The target is an acylphosphatase from Rhodospirillales, a small enzyme that hydrolyzes acyl phosphates. The binder is a 117-residue nanobody.

Target sequence: MSARRIVISGKVQGVWYRAWTMSEANKRGLKGWVRNLATGEVEALFAGPVTRIEEMVDLCRQGPPLAKVTGIESFDADEPDENGFHQWPDA

Starting nanobody: QVQLQESGGGLVQAGGSLRLSCKASGITVSDYYMTWYRQAPGKERELVALILDTGLPLTVDSVKGRFTISRDNVQNTVYLEMNNLKPEDTAVYYCNALLRLRRLDYWGQGTQVTVSS

In silico complex, binder last:
Amino acid sequence: MSARRIVISGKVQGVWYRAWTMSEANKRGLKGWVRNLATGEVEALFAGPVTRIEEMVDLCRQGPPLAKVTGIESFDADEPDENGFHQWPDA
Amino acid sequence: QVQLQESGGGLVQAGGSLRLSCKASGITVSDYYMTWYRQAPGKERELVALILDTGLPLTVDSVKGRFTISRDNVQNTVYLEMNNLKPEDTAVYYCNALLRLRRLDYWGQGTQVTVSS
């Protein structure tokens, strides 16, 4: 199992990004979390099989239909302590 | 051949209700992001409500609490329940089916909703 943290830039807040992320991550059985950043980005962590993480990150490049993604930064991460996929408080 | 057929539009007084239907053929609606858009005269087409392939419904803030999107997988039909209609809701309403990973979409011909004051 792997974990990946991404920071998603663009028109990504106020466009259902977090709700959409939770739906698509749960569909893939991924653990992790998603949150808004005060600087305007969306941050997410995905943990699970590498192929499922890669599918999820590819979807995040598109985002939900109202989003306009301009960039994604990707970082290796430790697996989360909690099971399931959660919406975290804004940071 | 994919077809999306909208129905249920019409003339209604402010405060009234309408239920739009989008009957699909050639696709299975539960494999797609199904979306209602609307376009008022002289304005750009705007997204109103979306139901994900997972069944999660999402609505824009301007109609939240008044419009509800839903899906009937047996009838292969998507609905837009519109309550407490306002004159600013007057538009042609279009159904859209989007296959997210392939960025392939289909559009219906639209159904007119007119809300009189």

Residues are numbered sequentially along each chain, not by an antibody scheme. The target's site combines the loop residues W16, G63, P65 and L66 with helical surfaces running from A19 to R28 and from E55 to Q62. All structures and effects on binding described here are computed, not measured. Each step modifies the baseline, the best design so far.

The first step is L58W/L98M. In the binder's CDR2, L58 packs against target W16, while L98 in CDR3 grazes target P65. The pair is predicted to be strongly deleterious and is dropped. W58 reaches target W16 and L66, but M98 makes no stable contact, and binder L47, Y33 and T54 lose packing against target W16, P65 and K27, respectively. The bulky indole may displace its neighbors, although M98 could share the blame.

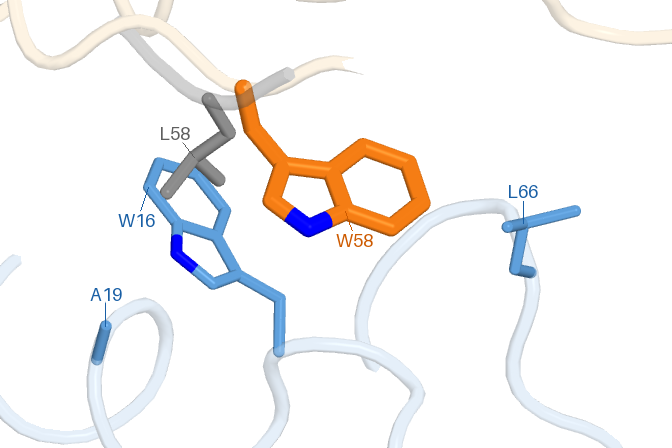
L58W beside target W16, A19 and L66, with the old side chain in gray, the new one in orange and target residues in blue. Dashes in these pictures mark polar contacts in a single prediction; the discussion ignores those that don't recur across predictions.

D53R/T59M alters CDR2, where D53 forms a salt bridge with target K27 while lying near the like-charged E24, and T59 brushes target W16. The modelled interaction gets weaker, so the baseline stands. M59 remains marginal, R53 only grazes target L59, and binder Y33 loses its hydrogen bond to target E24. Giving up the salt bridge is a plausible cause.

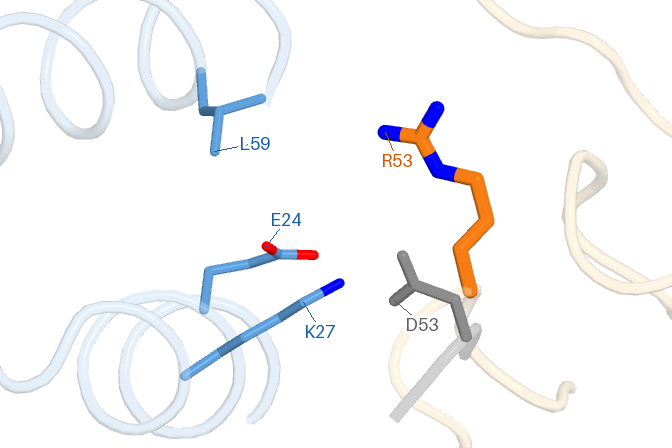
D53R with target E24, K27 and L59.

L50D replaces a CDR2 leucine that lies against target W16 and P65. It is predicted to destabilize the complex severely and is discarded. No reliable binding pose emerges, probably because a carboxylate is costly to bury between nonpolar rings.

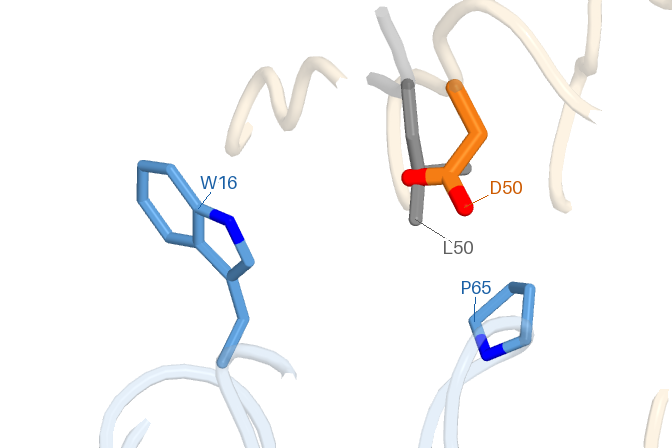
L50D with target W16 and P65.

L50I changes the same leucine, with the same partners, to its isomer. The substitution is predicted to be neutral, and leucine stays. I50 still meets target W16 and P65, suggesting that a similar hydrophobic volume suffices, although binder Y33 and R100 give up some contacts.

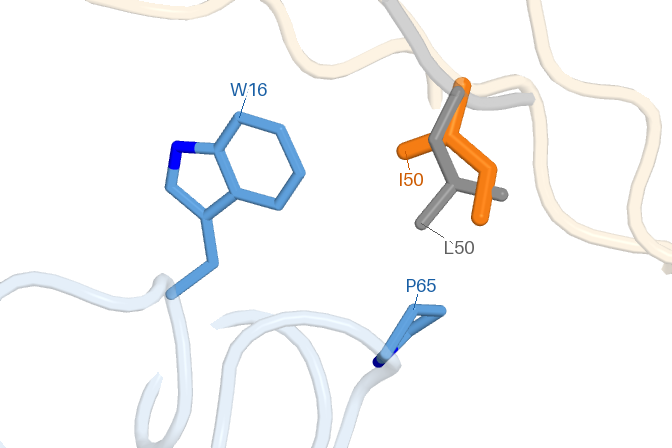
L50I with target W16 and P65.

L58F revisits the leucine resting on target W16. It is predicted to strengthen binding and enters the baseline. F58 keeps that contact and adds target A19, so the flat ring probably covers this nonpolar patch more fully.

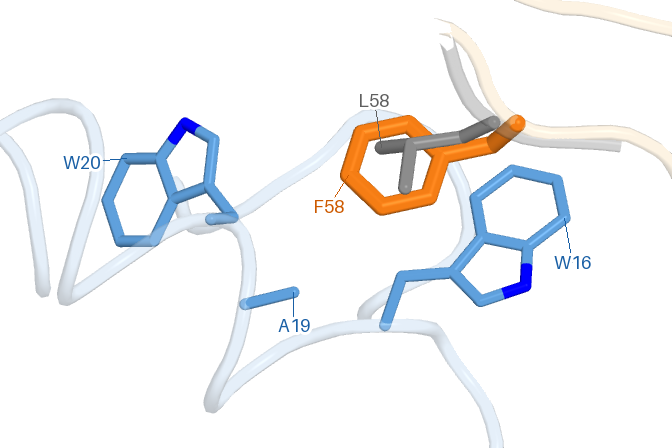
L58F with target W16, A19 and W20.

Y33K changes a CDR1 tyrosine that hydrogen-bonds to target W20 and E24 and packs against W20 and P65. The substitution is predicted to be highly damaging and is rejected. The variant has no dependable pose. Lysine could in principle pair with E24, but it presumably cannot replace the combination of ring and hydroxyl.

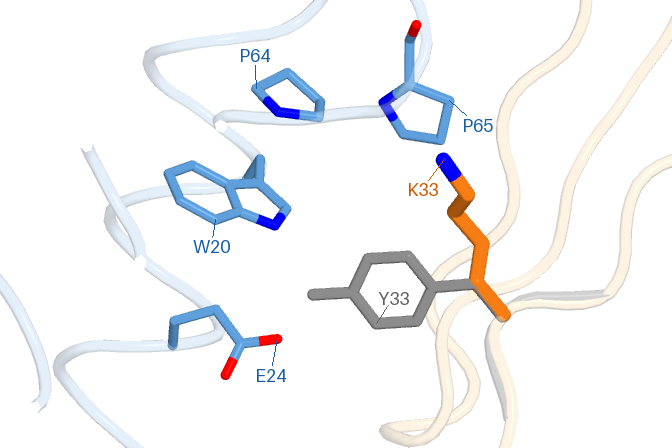
Y33K, laid onto the earlier design's pose, with target W20, E24, P64 and P65.

Y33F/L101F removes the hydroxyl from that tyrosine and enlarges a CDR3 leucine that here just touches target Q62. Binding is predicted to weaken sharply, and neither substitution is kept. Again, no trustworthy pose is found. Losing the tyrosine's hydrogen bonds is a likely cause, but crowding by F101 cannot be excluded.

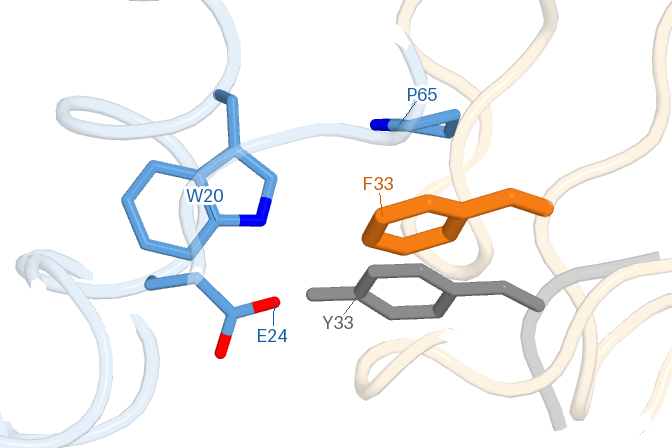
Y33F with target W20, E24 and P65.

F58Y adds a hydroxyl to the binder ring that covers target W16 and A19. The modelled interaction gets much weaker, so phenylalanine remains. Y58 contacts target L66 in place of A19, and the binder's framework residues L47 and V60 both lose W16. Accommodating the polar tip seems to shift the ring and disturb the surrounding cluster.

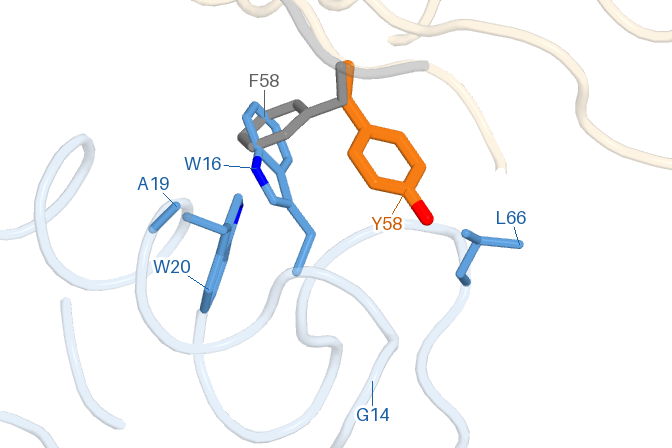
F58Y with target G14, W16, A19, W20 and L66.

In P57I/R100L, the CDR2 proline has no persistent target contact, while the CDR3 arginine sits near the like-charged target K27 and R28. The pair is predicted to be beneficial and becomes part of the baseline. L100 packs against target W20, L59 and Q62, and binder L101 gains target E55, though binder L50 loses W16. Trading charge repulsion for hydrophobic packing is the likeliest explanation. I57 makes no lasting contact, but an effect on loop shape remains possible.

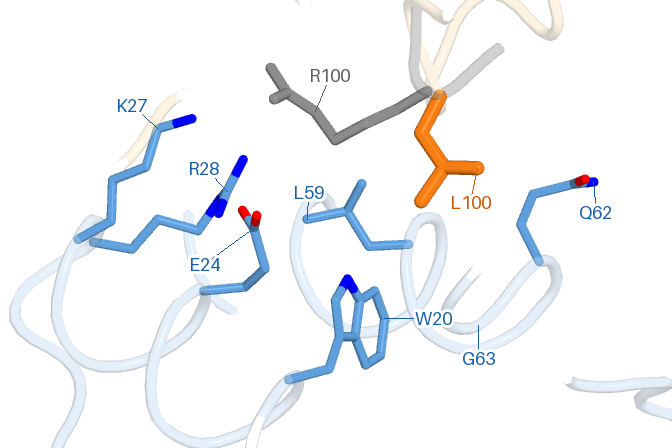
R100L with target W20, E24, K27, R28, L59, Q62 and G63.

Next comes L50F/L101R. Binder L50 now rests on target P65, and binder L101 on target E55 and L59. The combination is predicted to be strongly deleterious and is set aside. R101 forms a salt bridge with E55 but leaves L59. F50 keeps P65, while binder L47 and V60 lose target W16 and binder F58 loses target A19. The larger ring may crowd that cluster, and the new salt bridge does not rescue the pair.

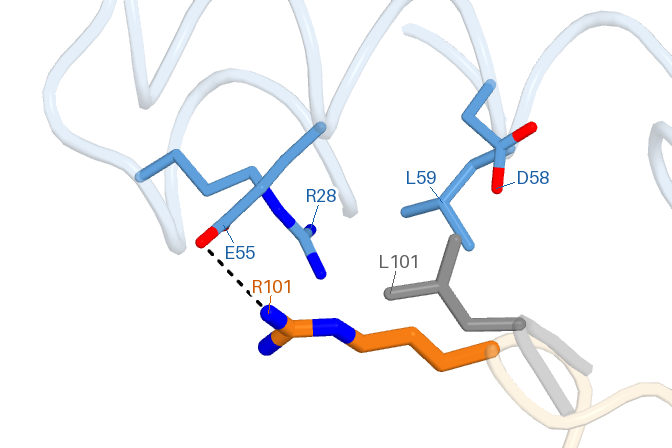
L101R with target R28, E55, D58 and L59.

F58L/D105N restores the original leucine over target W16 and A19 and neutralizes a CDR3 aspartate that has no regular partner on the target. The pair is predicted to be tolerated, without a gain, so the baseline is unchanged. L58 retains W16 and N105 stays out of contact. Binder L56 now packs against A19, which may compensate for the missing ring.

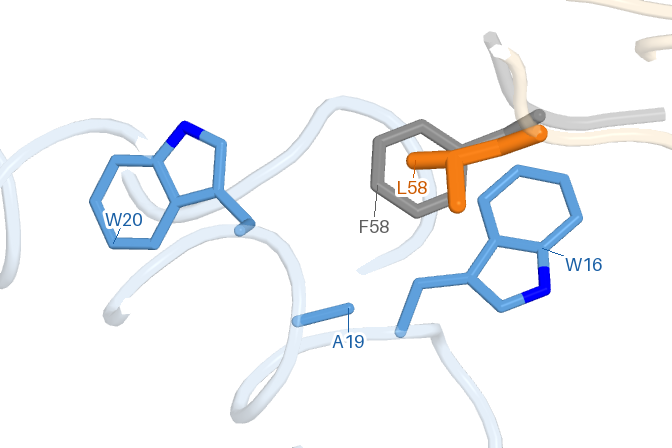
F58L with target W16, A19 and W20.

Y33R/R103I replaces the tyrosine engaging target W20, E24 and P65, along with a CDR3 arginine lying against target Q62. It is predicted to destabilize the complex greatly and is not retained. No credible pose results. The resemblance to Y33K points toward the loss of tyrosine, though I103 may contribute.

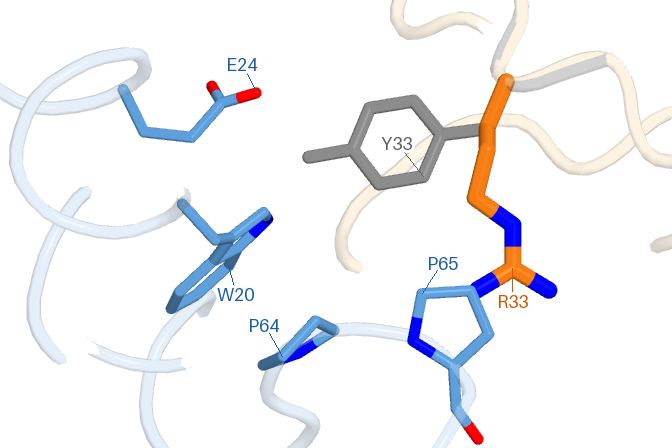
Y33R, laid onto the earlier design's pose, with target W20, E24, P64 and P65.

R103K changes only the arginine beside target Q62. The effect is predicted to be neutral, and arginine is kept. Lysine packs against Q62 too, so either long, basic side chain appears to serve.

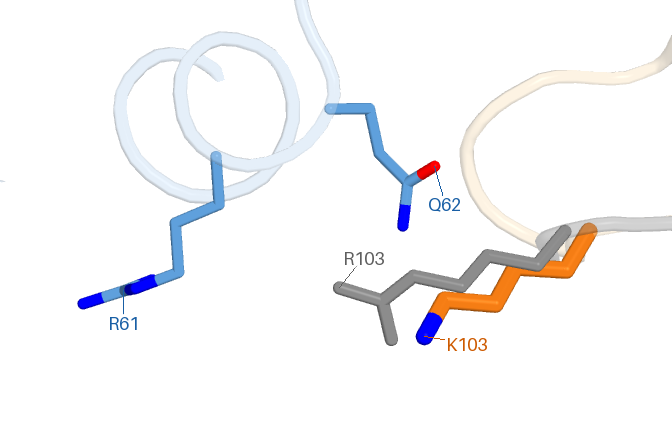
R103K with target R61 and Q62.

F58I puts a β-branched side chain in place of the ring on target W16 and A19. It is predicted to weaken binding substantially and is rejected. I58 touches W16 alone, binder L47 loses W16, and binder Y33 loses target P65. Since leucine is accommodated here, branching close to the backbone may be the difficulty.

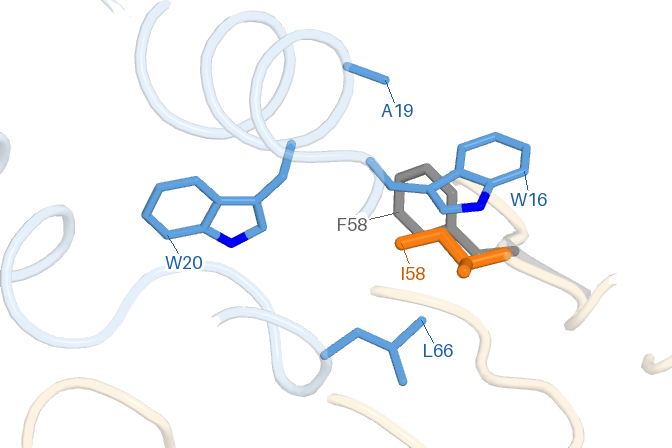
F58I with target W16, A19, W20 and L66.

L99S changes a CDR3 leucine that makes no sustained contact with the target. The substitution is predicted to be advantageous and joins the baseline. S99 makes none either, and binder R103 stops packing against target Q62. The contacts do not explain the gain, which might reflect the loop's conformation.

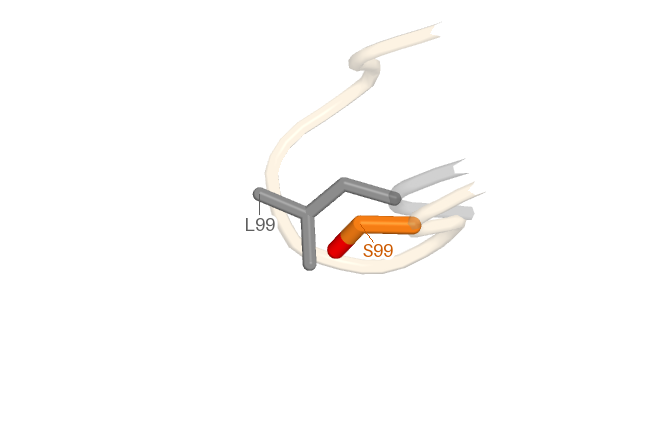
L99S, with no target residue close enough to be drawn.

L56A/L98I alters two peripheral binder leucines: L56 skims target A19 and S23, and L98 skims target P65. The modelled interaction gets weaker, and the baseline holds. A56 retains only a slight touch on S23, I98 remains marginal, and binder L50 regains target W16. Reduced cover over A19 may matter, but these small changes give no clear explanation.

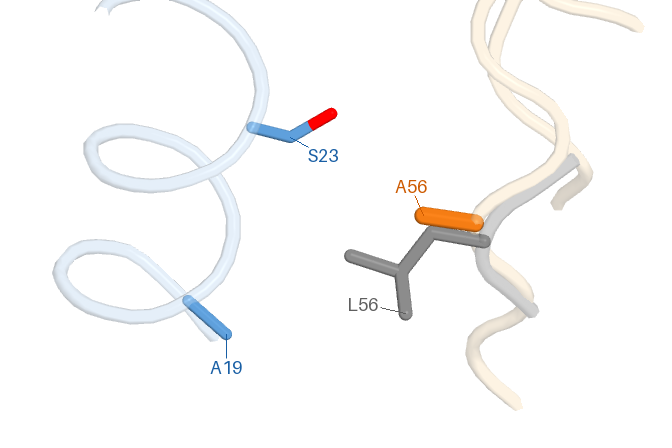
L56A with target A19 and S23.

The best design carries P57I/L58F/L99S/R100L. It is predicted to bind much more strongly than the starting nanobody, with a confidently modelled interface.

Final nanobody: QVQLQESGGGLVQAGGSLRLSCKASGITVSDYYMTWYRQAPGKERELVALILDTGLIFTVDSVKGRFTISRDNVQNTVYLEMNNLKPEDTAVYYCNALSLLRRLDYWGQGTQVTVSS

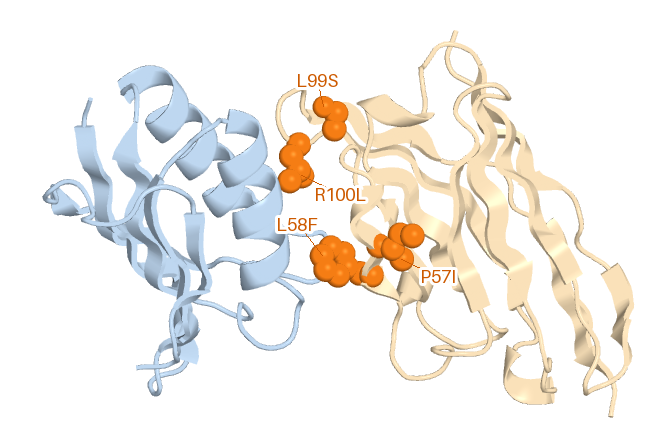
The whole final complex, with the target in pale blue, the binder in pale orange and the side chains that differ from the start as orange spheres.

For this target, the predictions favor closely fitted hydrophobic packing bordered by polar contacts. Tyrosine at binder position 33 appears central, packing against target W20 and P65 and hydrogen-bonding to W20 and E24. Binder L47, F58 and V60 surround target W16, and binder L52 rests on W20. Position 58 suits phenylalanine, or leucine in some backgrounds, while position 50 suits leucine or isoleucine against target P65.

In CDR3, the favored design has leucine at 100 against target W20, L59 and Q62, leucine at 101 against target E55 and L59, and serine at 99. At the polar margin, binder D53 pairs with target K27, binder T54 hydrogen-bonds to target S23, and binder R103 ends up in a salt bridge with target D58.

The predictions argue against replacing binder Y33, burying an acid at position 50, or placing tyrosine or isoleucine at 58. Less firmly, because the evidence comes from paired substitutions, they also disfavor tryptophan at 58, phenylalanine at 50, and positive charge at 53 or 100, near the target's basic K27 and R28.